Mutations on a three-helix minibinder against Immunity protein 21, and what each does at the interface

The target is Immunity protein 21 of a polymorphic toxin system, from Streptomycetaceae. The binder is a 69-residue minibinder, and mutations are tried on it in small groups, each group on the best design so far (the current lead). Every structure here is computed, and every outcome is a predicted shift in binding that nobody has measured.

Starting binder: SLRDLIRYIKIFERWYDLYYRALYEYYYGDGRPRYRRLPYYTLDDYYDRMEEYRDRIRDALPEYLRELQ

Target: MSLTWLETEGGPFIVVPRTSLSHWSGTEGDYDRACEVMDFAGVLALPDGAEALVLGDEPLSTAYLPAHRVLVRWYYAESEEGVADIIRAGLANAEWEEGPVLSTTGELVMFDAAYFGTEVGTLADSTTLELAAGRYRVDSTSIEPNDLTSFRVHRFVALA

In the starting pose, binder helix 1 does most of the work. Its Arg3, Arg7 and Lys10 form salt bridges with target acids Glu28, Glu119 and Asp32. Further along, Ile11 packs on target Glu9 and Ala114, while Arg14 and Trp15 hydrogen-bond to backbone in the target's loops. Helix 2 touches target strand residue Tyr75, mainly through the backbone of Arg34 and Tyr35, and helix 3 reaches target Glu9 with Tyr53 and Arg56.

1. Trial 1 is P39R/Y40R, in the loop after helix 2. Neither old residue has a steady target contact. Computed for P39R/Y40R: tighter binding to the target, so it becomes the current lead. Arg39 now forms a salt bridge with target Glu58 and packs on target Tyr75 and Tyr76; Arg40 hydrogen-bonds to target Ser61 and packs on target Trp5 and Trp74. The likely reason is that two long, charged side chains give an idle loop something to hold, though the whole pose shifts too.

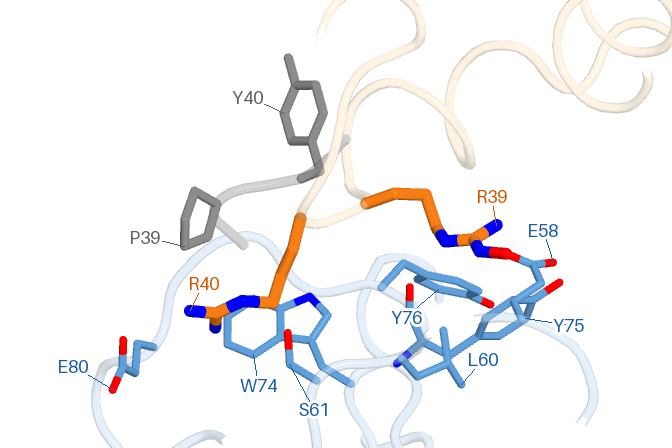
Close-up of P39R and Y40R, with the old side chains in gray, the new ones in orange and target residues including Glu58, Ser61 and Trp74 in blue. Each close-up shows one of several predicted models, with close polar atoms joined by dashes; the text goes by what most predictions agree on, which may be fewer bonds.

2. Trial 2 is R3L/Y35M/L38Q/R40M. Arg3 pairs with target Glu28, Tyr35 packs on target Tyr76, Leu38 sits among target Tyr76, Ala77, Glu78 and Leu148, and Arg40 holds target Ser61 and Trp74. Engagement of the target by this variant is predicted to wane, and the lead stays. Leu3 still packs but has no charge to offer Glu28, Met35 turns to the binder's own Tyr40 position, and Gln38 and Met40 make only faint contact. Four changes and a shifted pose leave the blame shared.

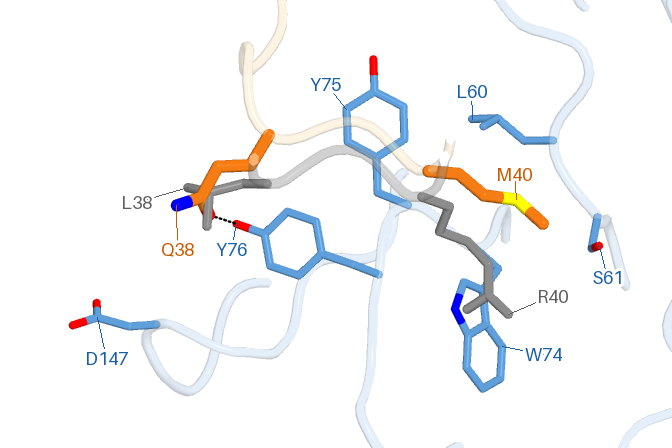
Close-up of L38Q and R40M, with the old binder overlaid and target Ser61, Trp74, Tyr75 and Tyr76 among the residues drawn.

3. Trial 3 is L18Y/L38A. Leu18, on helix 1, packs on target Gly10 and Pro59; Leu38 fills the greasy spot just described. The predicted affinity of the variant, set against the current lead, comes out behind, so nothing is carried forward. Tyr18 gains hydrogen bonds to the backbone of target Gly10 and Asp57, while Ala38 keeps Tyr76 and Leu148 but loses its packing on Ala77 and Glu78. A smaller side chain burying less surface is a plausible cause, but the pair isn't separated.

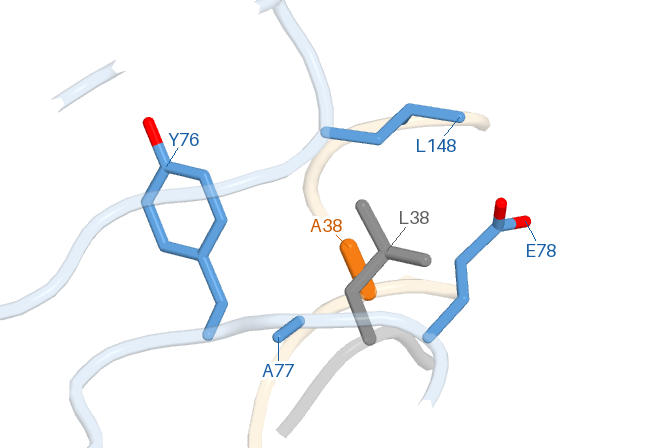
Close-up of L38A beside target Tyr76, Ala77, Glu78 and Leu148.

4. Trial 4 is R21Q/R32D/Y35R/L43I. Only Tyr35 touches the target, packing on Tyr76; the other three have no steady contact. Under these mutations, the interface with the target is predicted to become stronger, and the variant becomes the current lead. Arg35 still packs on target Tyr76 and adds hydrogen bonds to it and to the backbone of target Asp147. That added polar reach probably helps, but the three silent positions could contribute in ways the contacts don't show.

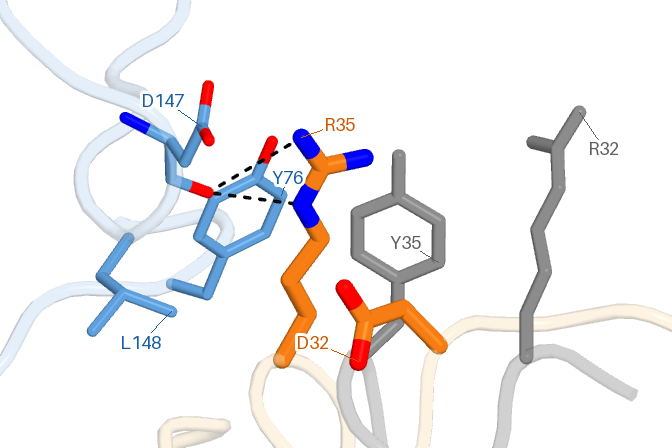
Close-up of Y35R and R32D, with target Tyr76, Asp147 and Leu148 drawn.

5. Trial 5 is Y8N/I11L/R35Y/R40Y. Tyr8 touches nothing on the target, Ile11 packs on target Glu9 and Ala114, Arg35 has the contacts just gained, and Arg40 in this lead forms a salt bridge with target Glu80. Computed for the group: weaker binding to the target, and the lead stands. Leu11 loses Ala114, Tyr35 keeps its bond to the Asp147 backbone but not the one to Tyr76, and Tyr40 swaps Glu80 for a hydrogen bond to target Glu7. Losing a positive charge beside Glu80 may matter.

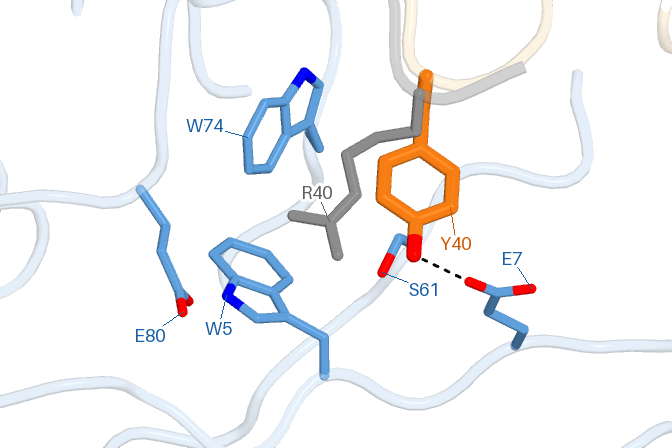
Close-up of R40Y, with target Glu7, Ser61, Trp74 and Glu80 among the residues drawn.

6. Trial 6 is R35Y/L38R/R39P/R40Y, which rewrites the stretch where helix 2 runs into the loop. The old residues pair with target Glu58 (Arg39) and Glu80 (Arg40), bond to Tyr76 (Arg35) and pack around Leu148 (Leu38). Engagement of the target is predicted to wane; the lead is kept. Tyr35, Arg38 and Pro39 now make only slight contact, and Tyr40 settles on target Leu60 and Ser61. Proline can't replace arginine's charge, but the pose shifts and no single change can be singled out.

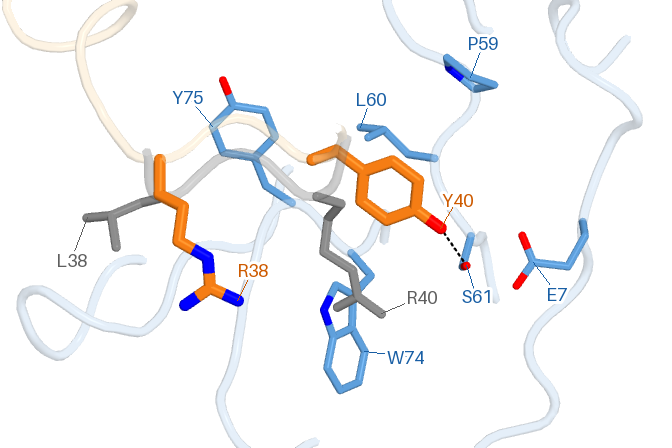
Close-up of L38R and R40Y, with the old binder overlaid and target Leu60, Ser61, Trp74 and Tyr75 among the residues drawn.

7. Trial 7 is L38M/D59E. Leu38 packs on target Tyr76, Ala77, Glu78 and Leu148, and its backbone bonds to target Trp74 and Ala77; Asp59, on helix 3, touches nothing. The variant's predicted affinity falls behind that of the current lead, which stays. Met38 keeps only Tyr76, and Arg35 loses its hydrogen bonds. Since residue 59 is silent before and after, the poorer fit of methionine is the likelier cause.

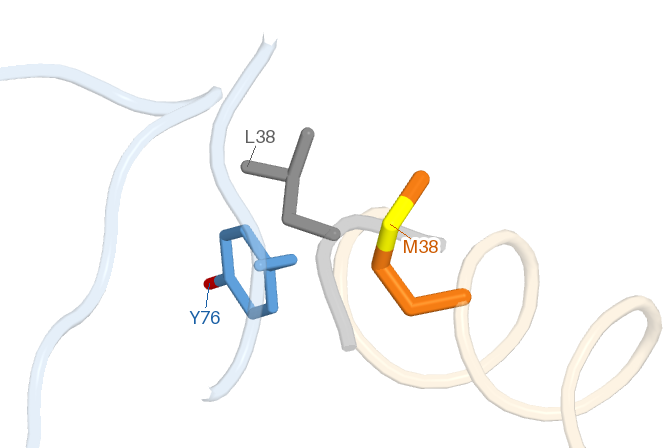
Close-up of L38M against target Tyr76, with the old binder overlaid.

8. Trial 8 is I11Y/R34F/L38Y/R39K. Ile11 packs on target Glu9 and Ala114, Arg34 and Leu38 both pack on target Leu148, and Arg39 pairs with target Glu58 and bonds to the Tyr75 backbone. Under these mutations, the interface is predicted to become much weaker, and the lead stays. Tyr11 actually gains a hydrogen bond to target Asp112. Against that, Phe34 makes little contact, Tyr38 loses Tyr76 and Ala77, and Lys39 keeps the salt bridge but not the backbone bond. The losses around helix 2 plausibly outweigh the gain.

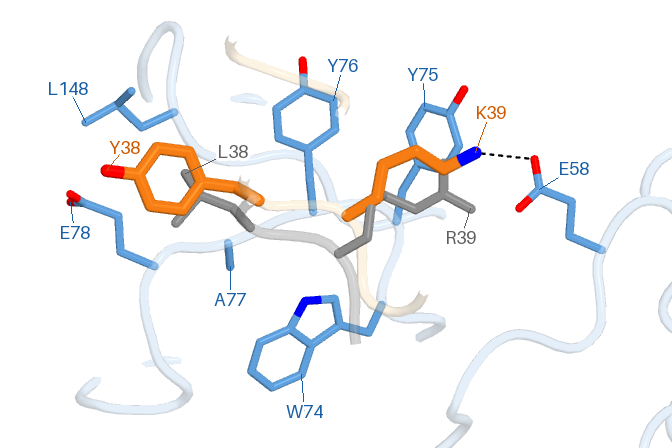
Close-up of L38Y and R39K, with target Glu58, Tyr75, Tyr76 and Leu148 among the residues drawn.

9. Trial 9 is R3N/I11R/L18I/L38Y. Arg3 pairs with target Glu28, Ile11 packs on Glu9 and Ala114, Leu18 packs on Gly10 and Pro59, and Leu38 is in its usual pocket. Computed for the group: weaker binding to the target, with no change of lead. Arg11 picks up a salt bridge with target Asp112, and Tyr38 keeps every listed contact of the leucine. Asn3, though, is too short and uncharged to hold Glu28, and Ile18 loses Gly10, so the deficit may lie there.

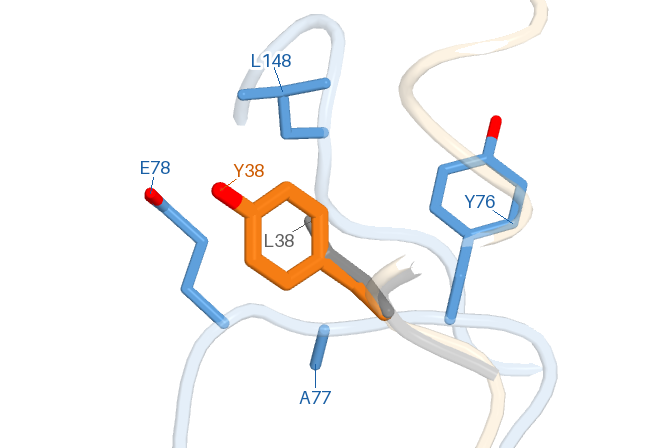
Close-up of L38Y beside target Tyr76, Ala77, Glu78 and Leu148.

10. Trial 10 is R7M/K10H, on helix 1. Arg7 forms a salt bridge with target Glu119 and bonds to the Ala114 backbone; Lys10 forms one with target Asp32. Predicted engagement of the target persists about unchanged, and the lead is retained. Met7 still packs on target Thr27 and Tyr115, and His10 packs on Thr27 and Tyr31 and hydrogen-bonds to Asp32. The retained packing may compensate for the lost salt bridges.

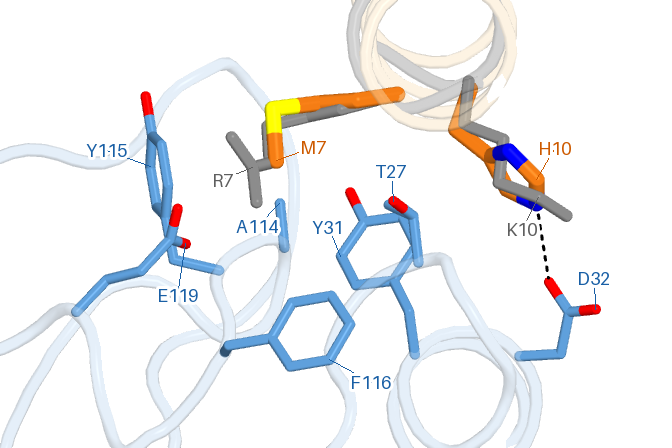
Close-up of R7M and K10H, with target Thr27, Tyr31, Asp32 and Glu119 among the residues drawn.

11. Trial 11 is R3Q/K10E/I11L/Y53L. Arg3 and Lys10 pair with target Glu28 and Asp32, Ile11 packs on Glu9 and Ala114, and Tyr53 hydrogen-bonds to Glu9. The variant's predicted affinity comes out far behind the current lead, which stays. The binder lands in a different pose, and all four positions lose their old contacts. Glu10 puts a negative charge where the target is already acidic, a likely source of repulsion.

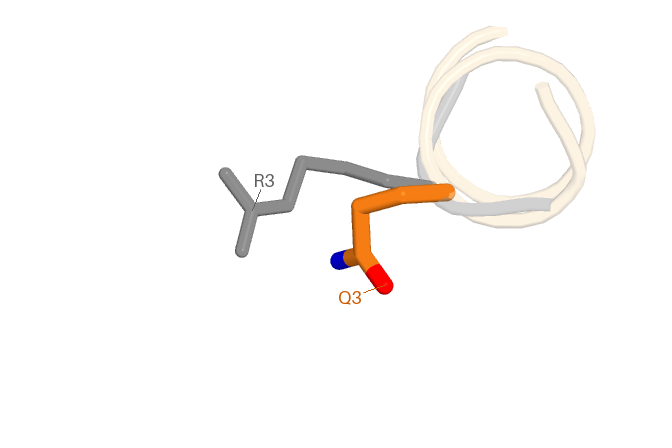
Close-up of R3Q with the old binder overlaid, where no target residue is near enough to be drawn.

12. Trial 12 is K10Y/R40V/R49H/Y53L. Lys10 and Arg40 form salt bridges with target Asp32 and Glu80, while Arg49 and Tyr53 on helix 3 both hold target Glu9. The interface is predicted to become weaker, and the lead stands. Tyr10 keeps good packing, but Val40 moves to target Leu60 and Tyr75, and His49 and Leu53 touch nothing steadily. Losing both polar grips on Glu9 is a reasonable suspect.

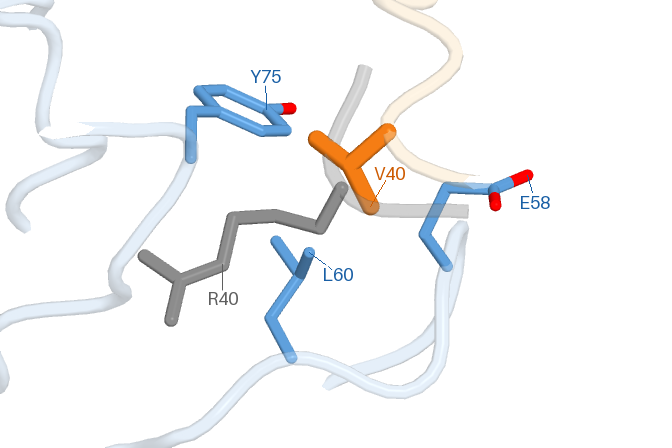
Close-up of R40V, with the old binder overlaid and target Glu58, Leu60 and Tyr75 drawn.

13. Trial 13 is I11W/Y53R. Ile11 packs on target Glu9 and Ala114; Tyr53 packs on Glu9 and hydrogen-bonds to it. Computed for the pair: binding to the target about unaltered, so the lead isn't replaced. Trp11 spreads over target Gly10, Asp112 and Tyr115 as well, and Arg53 forms a salt bridge with Glu9. These gains may be offset by contacts lost elsewhere, including Arg7's bond to the Ala114 backbone.

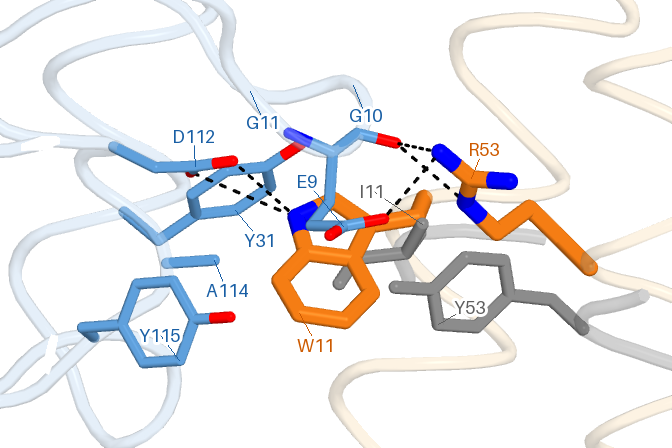
Close-up of I11W and Y53R, with target Glu9, Asp112, Ala114 and Tyr115 among the residues drawn.

14. Trial 14 is I11L/L18Y. Ile11 packs on target Glu9 and Ala114, and Leu18 on target Gly10 and Pro59. Engagement of the target is predicted to wane, and the lead remains. Leu11 loses Ala114; Tyr18 bonds to the Asp57 backbone but gives up Gly10. Arg49's salt bridge with Glu9 also goes, which may cost more than the new bond returns.

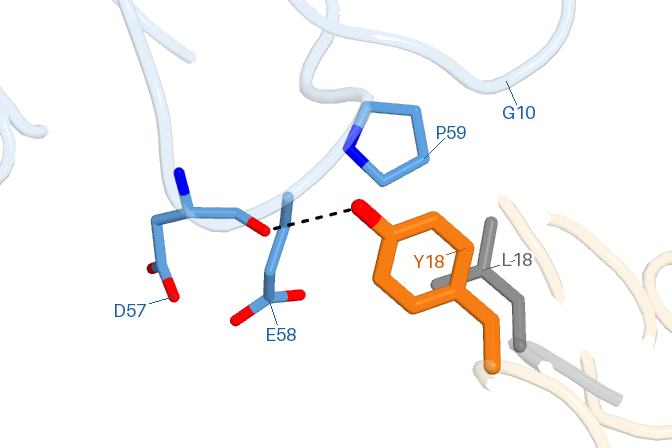
Close-up of L18Y, with target Gly10, Asp57, Glu58 and Pro59 drawn.

15. Trial 15 is K10M/L18M/R39Q/R40A. Lys10, Arg39 and Arg40 form salt bridges with target Asp32, Glu58 and Glu80; Leu18 packs on Gly10 and Pro59. The predicted affinity comes out far behind that of the current lead, which is kept. Met10 and Met18 preserve the packing, but Gln39 and Ala40 scarcely engage the target. Three salt bridges vanish at once, the probable reason for so large a drop.

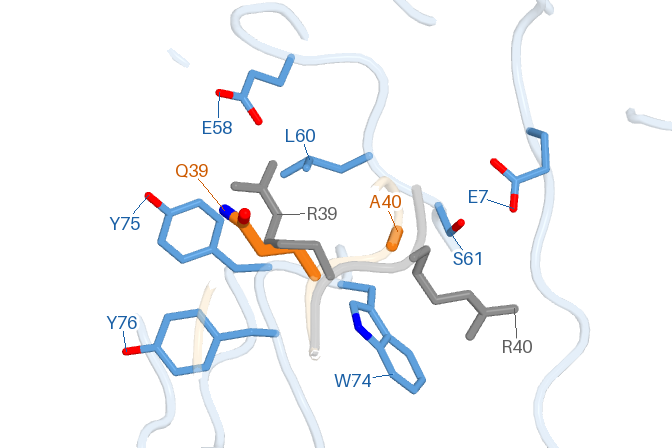
Close-up of R40A and R39Q, with target Glu58, Ser61, Trp74 and Glu80 among the residues drawn.

16. Trial 16 is R7H/R40I. Arg7 pairs with target Glu119 and Arg40 with target Glu80. Under these mutations, the interface is predicted to become weaker, and the lead holds. His7 finds hydrogen bonds to target Glu9 and Thr27, but Ile40 has no steady contact. An uncharged side chain can't answer Glu80, though the pose also shifts.

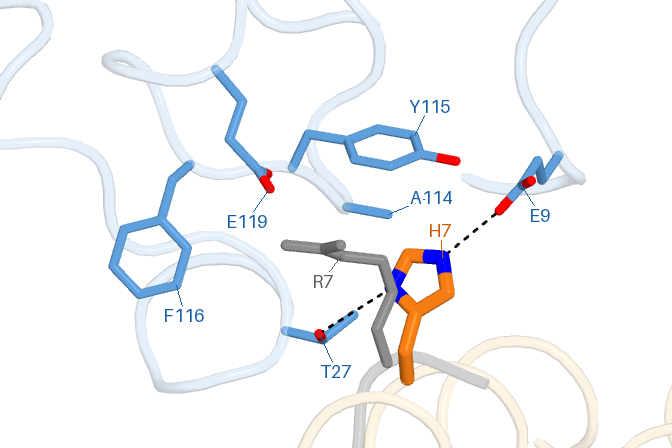
Close-up of R7H, with target Glu9, Thr27, Ala114 and Glu119 among the residues drawn.

17. Trial 17 is R14L/W15Y, mid-helix 1. Both old side chains hydrogen-bond to target backbone, Arg14 at Gly10 and Trp15 at Glu9, and both pack on the glycine loop. Computed for the pair: far weaker binding to the target, and the lead stays. The pose is a different one, with Leu14 close to idle and Tyr15 moved to target Glu58 and Pro59. Leucine has no polar group to replace arginine's bond, but the two changes can't be told apart.

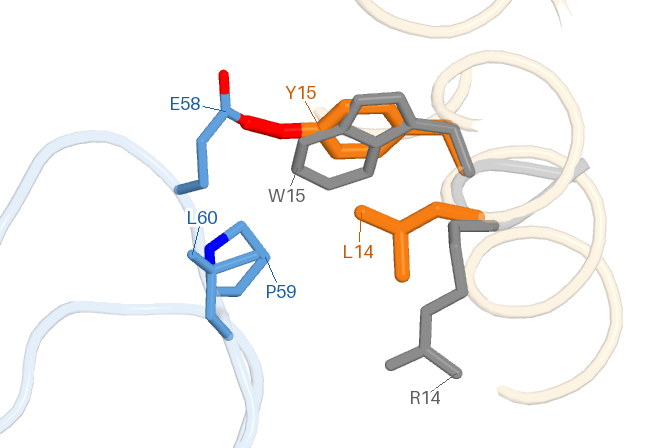
Close-up of R14L and W15Y, with the old binder overlaid and target Glu58, Pro59 and Leu60 drawn.

18. Trial 18 is R7S/W15L/L38K/Y53R. Arg7 pairs with target Glu119, Trp15 packs on Glu9 and Gly10, Leu38 reaches Leu148, and Tyr53 bonds to Glu9. Engagement of the target is predicted to wane sharply; the lead is unchanged. Ser7 keeps only Thr27, Leu15 makes weak contact, Lys38 loses Leu148, and Arg53 forms a salt bridge with Glu9. Shrinking two large side chains on helix 1 probably hurts, in unknown proportion.

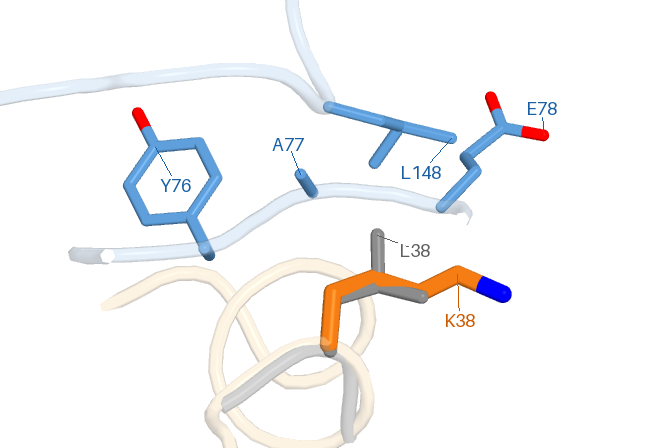
Close-up of L38K beside target Tyr76, Ala77, Glu78 and Leu148.

19. Trial 19 is R14H/L18Y/R34K/Y53F. Arg14 bonds to the Gly10 backbone, Leu18 packs on Gly10 and Pro59, Arg34 packs on Leu148, and Tyr53 bonds to Glu9. The variant's predicted affinity comes out behind the current lead, which stays. His14 keeps its bond and adds packing on target Tyr31 and Cys35, and Lys34 still packs. Phe53 has no hydroxyl and loses its hydrogen bond to Glu9, one visible cost; the contacts don't settle the rest.

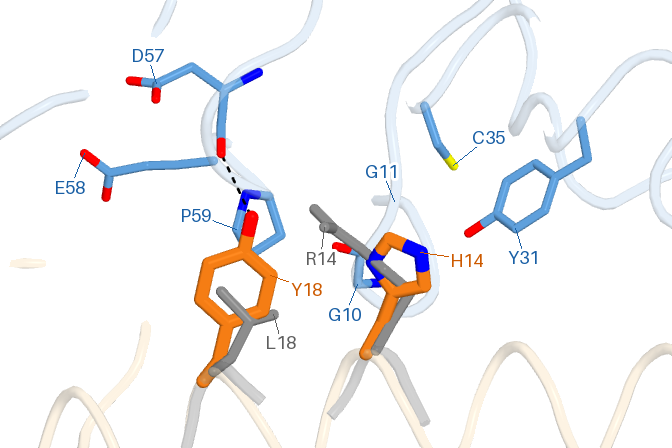
Close-up of R14H and L18Y, with target Gly10, Tyr31, Asp57 and Pro59 among the residues drawn.

The best design overall is the trial 4 variant, which carries P39R/Y40R and R21Q/R32D/Y35R/L43I. It is predicted to bind far better than the start.

Final binder: SLRDLIRYIKIFERWYDLYYQALYEYYYGDGDPRRRRLRRYTIDDYYDRMEEYRDRIRDALPEYLRELQ

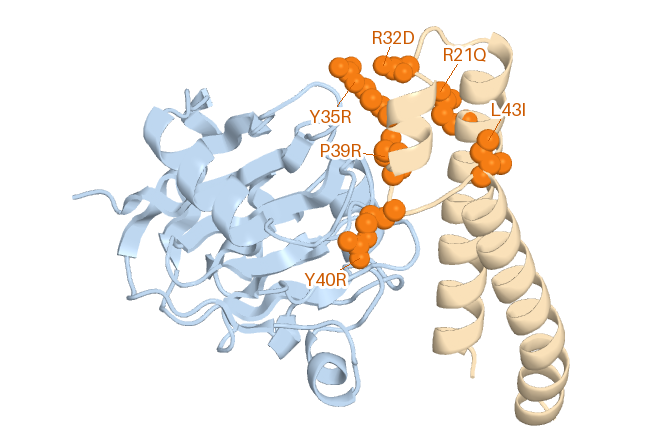
The whole final complex, with the target in pale blue, the binder in pale orange and the side chains that differ from the start as orange spheres.

What does this target want from a binder? The predictions favor positive charge facing its acidic patches, anchored by a few well-fitted large side chains. In the loop, arginine at 39 and 40 answers Glu58 and Glu80, and every replacement tried there sits in a weaker group. Position 35 favors arginine over tyrosine, again only within groups. Position 38 wants leucine: Ala, Met, Gln, Arg, Tyr and Lys all appear in losing groups, with methionine the cleanest case.

On helix 1, keep Arg14 and Trp15 together at the glycine loop, and a leucine at 18. Arg3 is worth keeping for Glu28. Positions 7 and 10 are more forgiving, since Met7 with His10 roughly holds level, but avoid a negative charge at 10. Position 11 tolerates tryptophan when 53 is arginine; leucine there always comes in weaker groups. At 53, favor a side chain that can bond to Glu9, and avoid leucine. Most of these mutations were tested in company, so treat each preference as a lead to test singly.